# Mutational analysis of a minibinder against a bacterial AIG2-like domain

A tyrosine on a loop near the target's N terminus marks the site where the tail of a 93-residue helical minibinder was modelled. The target is a bacterial gamma-glutamylcyclotransferase AIG2-like domain-containing protein. All structures and effects were computed, with mutants ranked by their predicted interfaces rather than by experiment.

Target: MPNLFSYGTLQKEQVQLETFGRILKGKKDFLSDYRIRMLEITDPEVLRKSGEKYHPMLEFSGNQEDEVEGVLLEVTEKEILQADAYEVDDYQRIEITFKSGNKGFIYVGK

Starting design: SEVKELVDELMEEFDEAVEESENIEEIIEEARDELFERMEELKEEYSEDFLEGYIAALLRRMYERFGQDPEYKRVFKEQKRVLAVSYAPFLFR

Predicted starting complex, target first:
């Protein structure tokens, strides 16, 4: 029933199968006024063991020219709670309206 | 499957860390060291696609084993952070 937006590897069927045990229904959509920002990791243990690393974060830009293409994945309430548990604590889930007019969830920085 | 076998191997190392210490900080540190070592080995041997599936499966197994247990949920949280920031930054994005 809820939709979860993915612009990354959760779109892949193998990842869906390993994560949720099923292939999800998906519909292409666009997240308006957002951009993907690559944030530098500052955790000393990560830097020491892995070197310089970056992770993506959705950032509201307010710029109408910005949009992020992705897929709205139809998930259950249980599955979205699983996704919350797998997401790192630095992110929070919010509901927004996509370019299509569909509603769904994204993860943004706290 | 090969994914399952590799996940089983790392989960055994995590279970050994739990058995060998009563200090949650020591368990977290040992599990993190094992995770980094294993992921670096797997990167050299397997494709990115294989690793994405492996990481998804590993997250599910770690959540089931540790993530819902108040005593060990920090073990899960710290290992998922390593995976998310070092190895699969786009997995749930």

Each mutant was built on and compared with the working design, the highest-ranked sequence up to that point. All mutations were in the binder.

## 1. V85Y/R93Q

V85, in helix 4, lay against target I41 and V46. The terminal R93 formed a salt bridge with target E87. The mutant ranked far higher and became the working design. Y85 added a hydrogen bond to target D90, while Q93 hydrogen-bonded to target E87 and kept the backbone bonds to target S6, Y7 and G8. Tyrosine plausibly suited a patch mixing aliphatic and acidic residues, although neither mutation was tested alone.

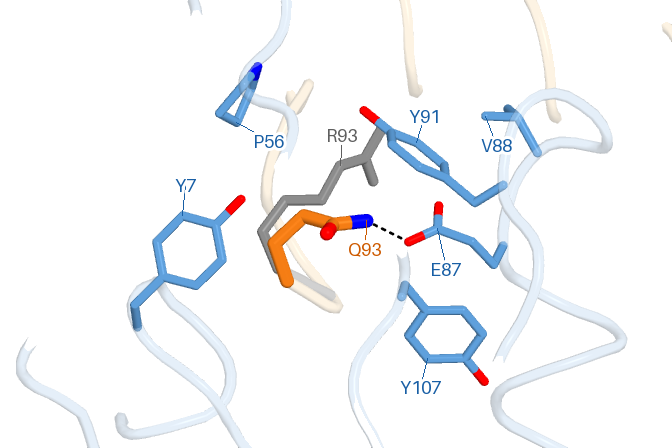
R93Q beside target Y7, P56, E87 and Y91, with the old side chain gray, the new one orange and target residues blue. The close-ups each come from a single predicted structure, whose polar contacts are dashed; the discussion ignores those that don't recur across predictions.

## 2. F36L/F90W

F36, in helix 2, touched target K49, and F90, in the tail, touched target P56. The ranking was essentially unchanged, and the mutant was not kept. W90 also reached target Y7 and M38, but the loss of binder D33's salt bridge to target K49 may have offset this.

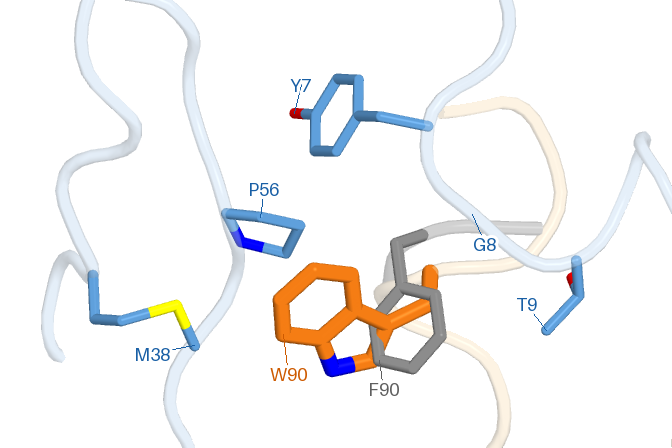
F90W with target Y7, T9, M38 and P56.

## 3. A17V/F36H

A17, in helix 1, had no persistent target contact, while F36 rested on target K49. This pair ranked higher and was carried forward. H36 lay against target R48, and binder R32 and D33 formed salt bridges with target E45 and R48. A more polar residue may have suited this charged surface, though V17 could have contributed indirectly.

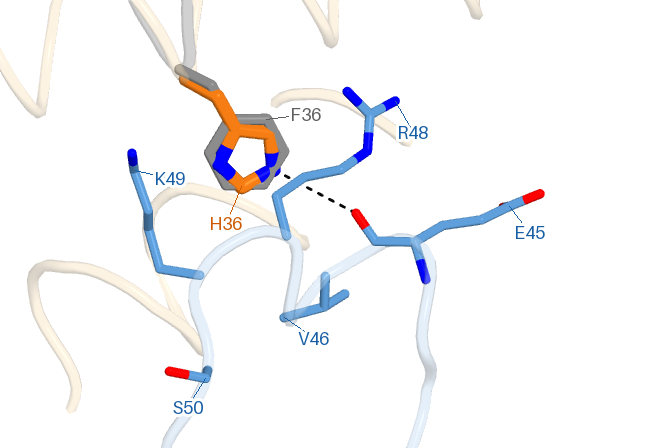
F36H with target E45, R48 and K49.

## 4. L59F/R81F

L59, in helix 3, grazed target Y86, and R81, in helix 4, paired with target D43 and D90. The result ranked far lower. The phenylalanines reached target Y86, V46 and K49, but this packing probably could not replace arginine's salt bridges.

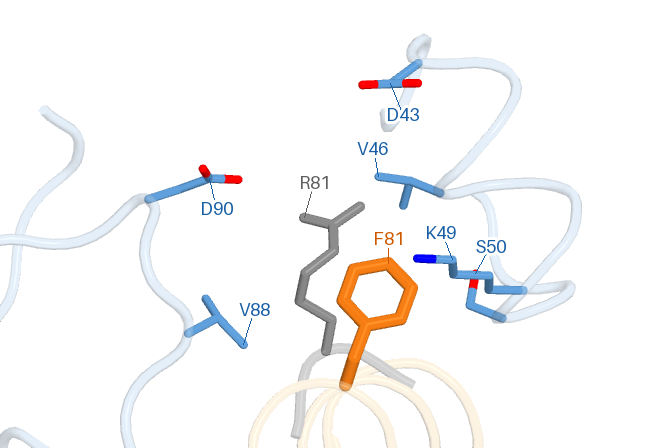
R81F with target D43, V46, K49 and D90.

## 5. L59Q/F90L

L59 lay at the edge of target Y86, while F90 now covered target Y7, G8, M38 and P56 and made a backbone bond to target T9. The mutant ranked lower. Q59 remained peripheral and L90 only brushed target T9, suggesting that the tail was less well seated.

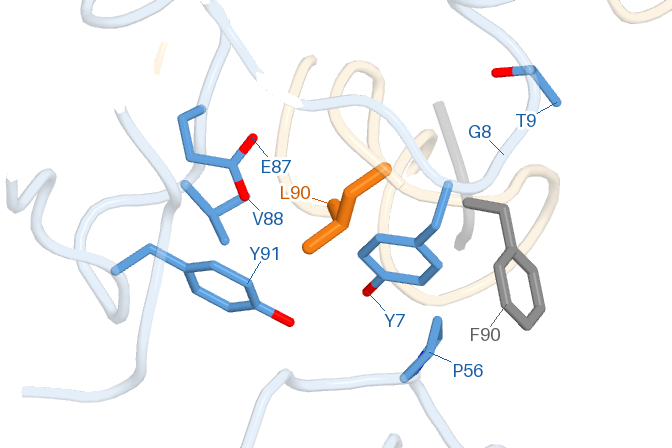
F90L with target Y7, G8, T9 and P56.

## 6. S86H/F90I

S86, in helix 4, hydrogen-bonded to the backbone of target V46, and F90 sat against the target Y7 loop. This combination ranked far lower. The binder shifted, and both new residues made only marginal contact. Histidine's bulk or isoleucine's branching may have disturbed the approach of the tail.

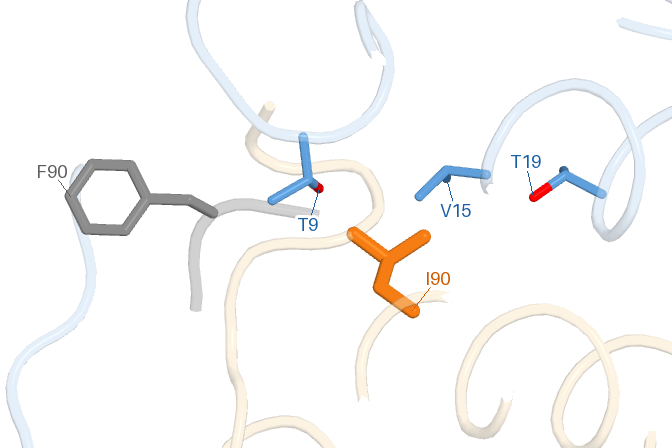
F90I with target T9, V15 and T19, the old binder laid onto the new pose.

## 7. R32K/Y85I

R32, in helix 2, paired with target E45. Y85 contacted target I41, H55 and V88 and hydrogen-bonded to target D90. The mutant ranked below the working design. K32 kept the salt bridge, but I85 touched only target I41 and V46, so tyrosine's reach and hydroxyl were probably missed.

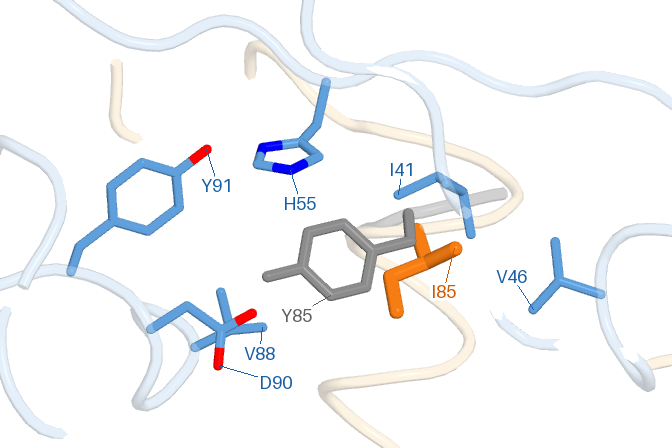
Y85I with target I41, V46, H55, V88 and D90.

## 8. G53N/Y85Q

G53, in helix 3, skirted target V15 and E18, while Y85 spanned target I41 to D90. These mutations ranked lower. N53 reached target Q14 and Q85 hydrogen-bonded to target D43, but an amide apparently could not stand in for the ring.

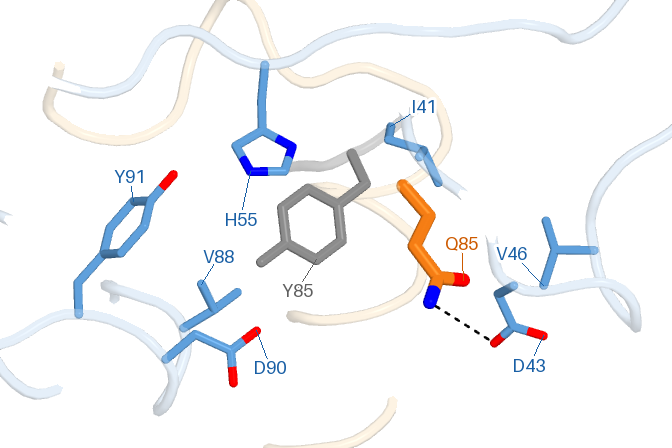
Y85Q with target I41, D43, V46 and D90.

## 9. E52D/A57M/A84S/S86D

In helix 3, E52 touched target T9 and paired with target K12, and A57 touched target E18. In helix 4, A84 grazed target H55 and V88, and S86 bonded to target V46. Together the four ranked far lower. M57 stayed on target E18 and S84 gained a bond to target H55, but D52 lost its packing on target T9 and D86 lost serine's bond. Either loss may have contributed.

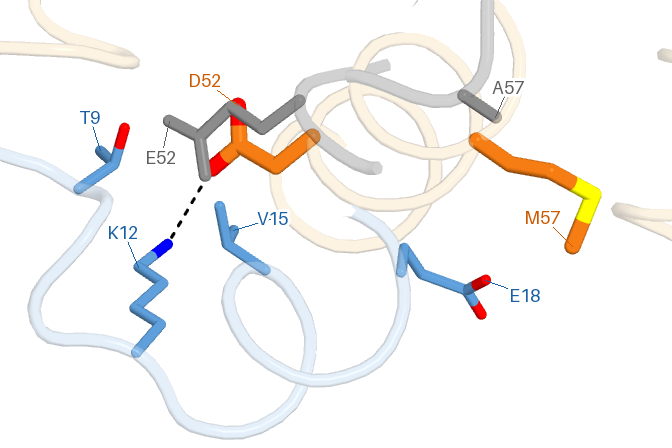
E52D and A57M with target T9, K12, V15 and E18.

## 10. V3D/H36K/E52A/L91F

V3, in helix 1, lay near target E18, H36 on target R48, and E52 against target T9 and K12. L91, in the tail, made a backbone bond to target L10. The mutant ranked far lower. D3 and K36 both faced like charges, A52 lost the salt bridge, and F91 lost the backbone bond. Repulsion and missing polar contacts probably combined.

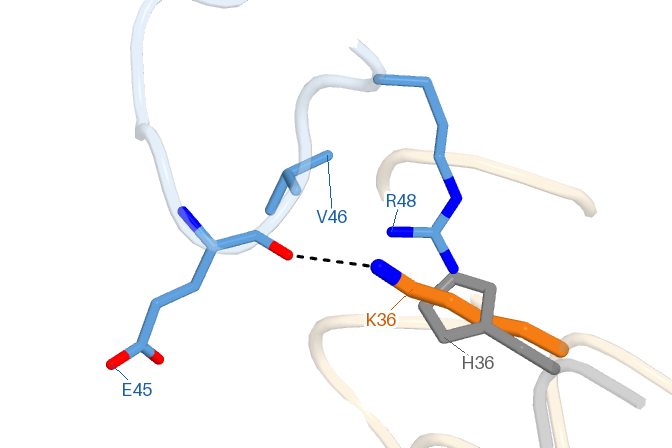
H36K with target E45, V46 and R48.

## 11. H36E/K77M/F90K/Q93Y

H36 touched target R48, and K77, in helix 4, paired with target D89. F90 and Q93 lay against target Y7 and P56, with Q93 bonded to target Y7 and E87. This set ranked far lower, even though E36 formed salt bridges with target R48 and K49. M77 lost its charge pairing, K90 lost the ring's packing, and Y93 lost glutamine's side-chain bonds. No single cause could be separated.

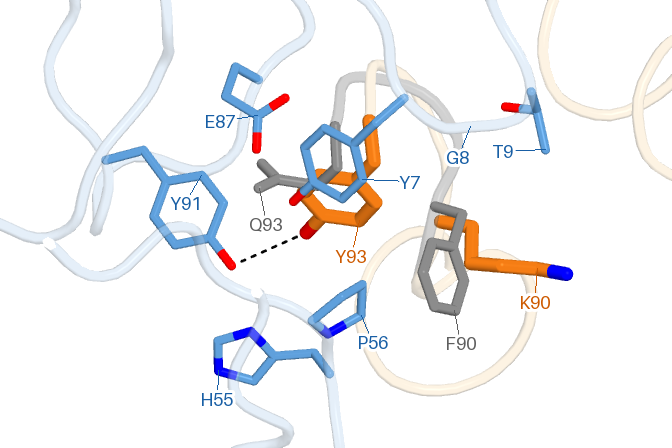
Q93Y and F90K with target Y7, T9, P56, E87 and Y91.

## 12. E40D/E52K

E40, in helix 2, touched target K49, and E52 paired with target K12. The mutant ranked lower. D40 found a salt bridge with target R48, but K52 placed a positive charge beside target K12, the likelier liability.

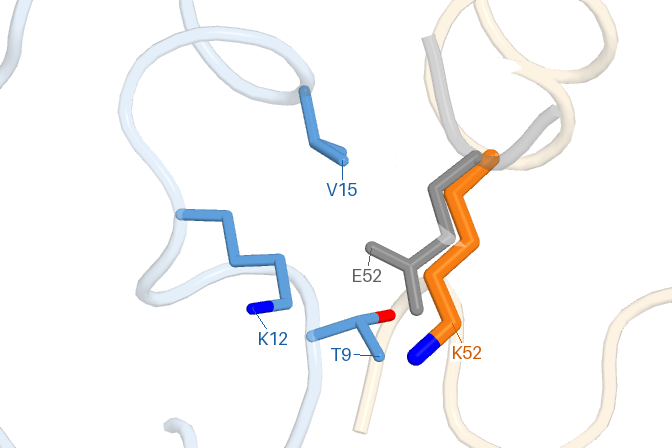
E52K with target T9, K12 and V15.

## 13. Y85S/L91I

Y85 contacted target I41, H55, V88 and D90, and L91 bonded to the backbone of target L10. The pair ranked far lower. S85 touched only target V46, and I91 lost the backbone bond. Serine was probably too small for the patch, and isoleucine may have displaced the tail.

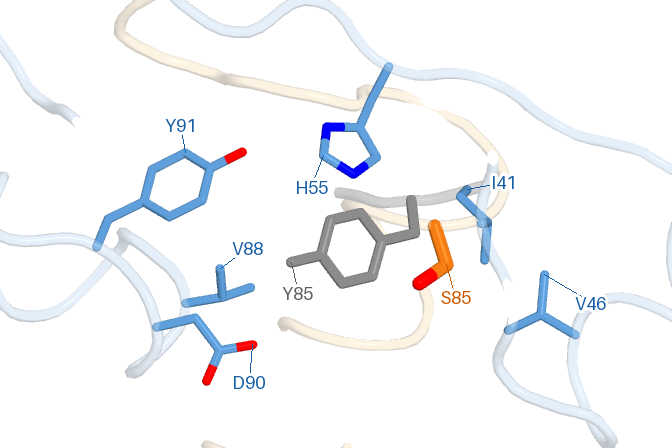
Y85S with target I41, V46, H55, V88 and D90.

## 14. E40D/A56I/K80R/R81S

E40 touched target K49, and A56, in helix 3, touched target E18. K80, in helix 4, bonded to the backbone of target A85 and E87, and R81 paired with target D43 and D90. The mutant ranked far lower. D40 paired with target K49, I56 added packing and R80 reproduced lysine's contacts. S81 lost both salt bridges, a plausible cause, although crowding by I56 could not be excluded.

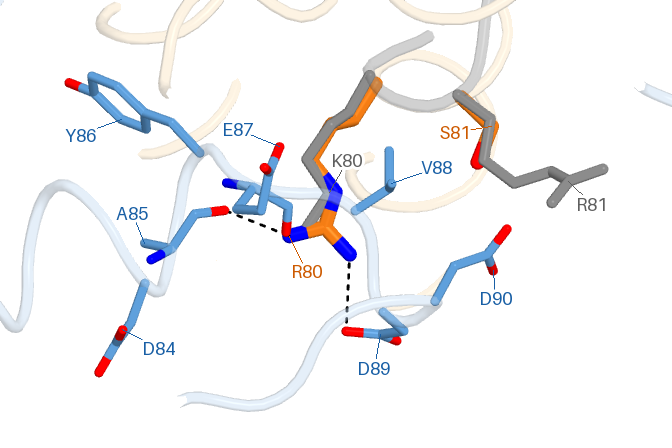
K80R and R81S with target A85, Y86, E87, D89 and D90.

## 15. E52Q/G53A/A57G/F90G

E52 paired with target K12, G53 skirted target V15 and E18, A57 touched target E18, and F90 covered the target Y7 loop. This mutant ranked higher and became the working design. Q52 stayed on target T9 and hydrogen-bonded to target K12, A53 reached target Q14, and G57 made little contact. G90 gave up the ring's packing but bonded to target T9 through its backbone. Glycine's flexibility may have helped the tail settle, but the gain belonged to the four mutations jointly.

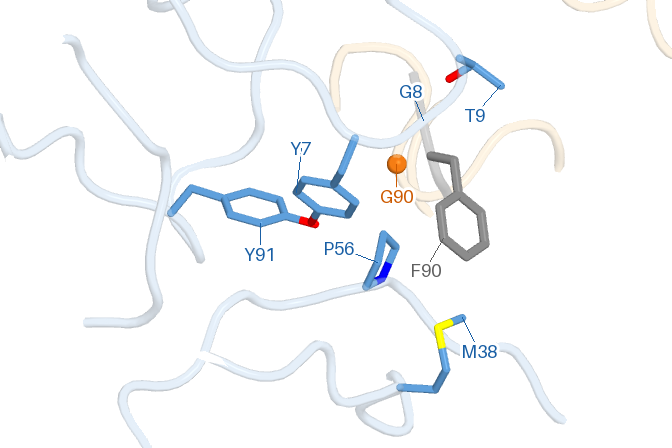
F90G with target Y7, G8, T9, M38 and P56.

## 16. A56T/S86F

A56 lay close to target V15, E18 and T19, and S86 now hydrogen-bonded to target S50. The mutant ranked lower. Both larger residues gained packing, F86 against target E45, V46 and K49, but binder L91 lost its bond to target L10. The added bulk may have pushed the tail out of place.

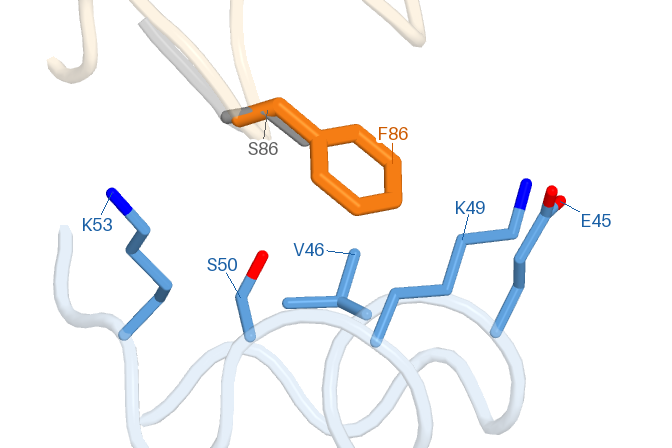
S86F with target E45, V46, K49, S50 and K53.

## 17. K80L/Y85N/P89K/L91V

K80 bonded to the backbone of target A85 and E87, and Y85 covered target I41, V46, V88 and D90. In the tail, P89 touched target H55 and L91 touched target V15. The combination ranked far lower. V91 kept its backbone bonds but lost its packing, while L80, N85 and K89 made little or no contact. Several anchors had apparently been removed at once.

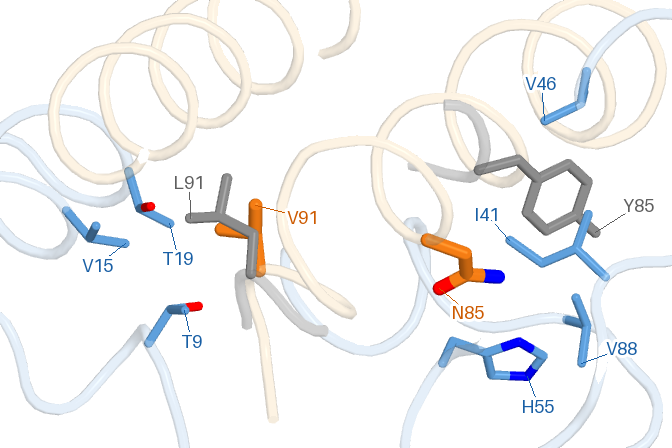
Y85N and L91V with target T9, V15, I41, V46 and V88.

## 18. V3I/S86A

V3 rested on target E18, and S86 bonded to target S50. The mutant ranked about level with the working design and was not kept. I3 preserved its contact and A86 lay against target V46, suggesting that small size mattered more at binder position 86 than a hydroxyl.

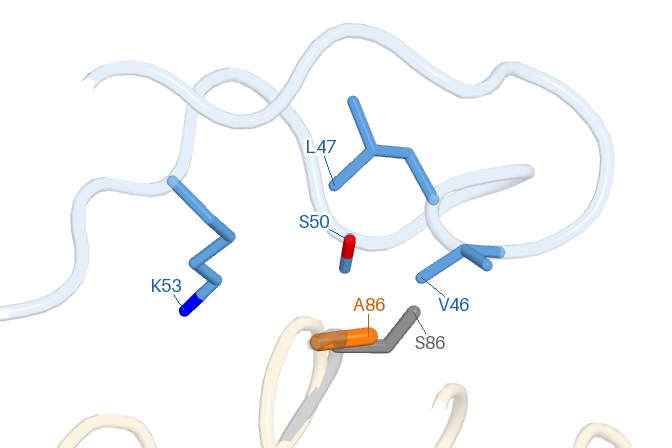
S86A with target V46, L47, S50 and K53.

## Final design and preferences of the target

Mutant 15 was the best overall and ranked far higher than the start, with a confidently predicted interface. It carried A17V/F36H/E52Q/G53A/A57G/V85Y/F90G/R93Q.

Final design: SEVKELVDELMEEFDEVVEESENIEEIIEEARDELHERMEELKEEYSEDFLQAYIAGLLRRMYERFGQDPEYKRVFKEQKRVLAYSYAPGLFQ

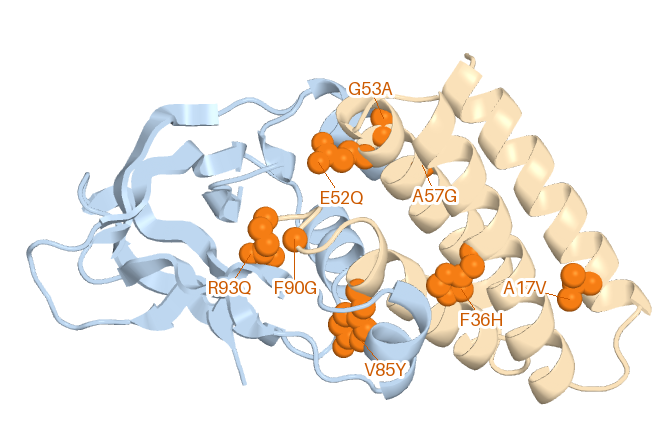
The final complex, with the target pale blue, the binder pale orange and side chains that differ from the start as orange spheres.

Because every mutant combined mutations, preferences at single positions remained inferences. The predictions favored a binder tail, residues 90 to 93, whose backbone hydrogen-bonded along target S6 to L10. It carried L91 against target V15, F92 against target T19 and Y86, and Q93 bonded to target Y7 and E87. Glycine or an aromatic residue was accommodated at binder position 90, whereas mutants with leucine, isoleucine or lysine there ranked lower.

In helix 4, the predictions favored tyrosine at 85 for the mixed patch around target I41 and D90, and a small neutral residue at 86. They also favored retaining K77, K80 and R81 near the target's acidic loops, although R81 made no steady contact in the final model. Elsewhere on the binder, they favored glutamate or glutamine at 52, long enough to reach both target T9 and K12, and histidine at 36 beside target R48 and K49. The changes to avoid were like charges facing target K12, E18 or R48, added bulk at binder positions 56 and 86, and replacement of binder Y85 or L91.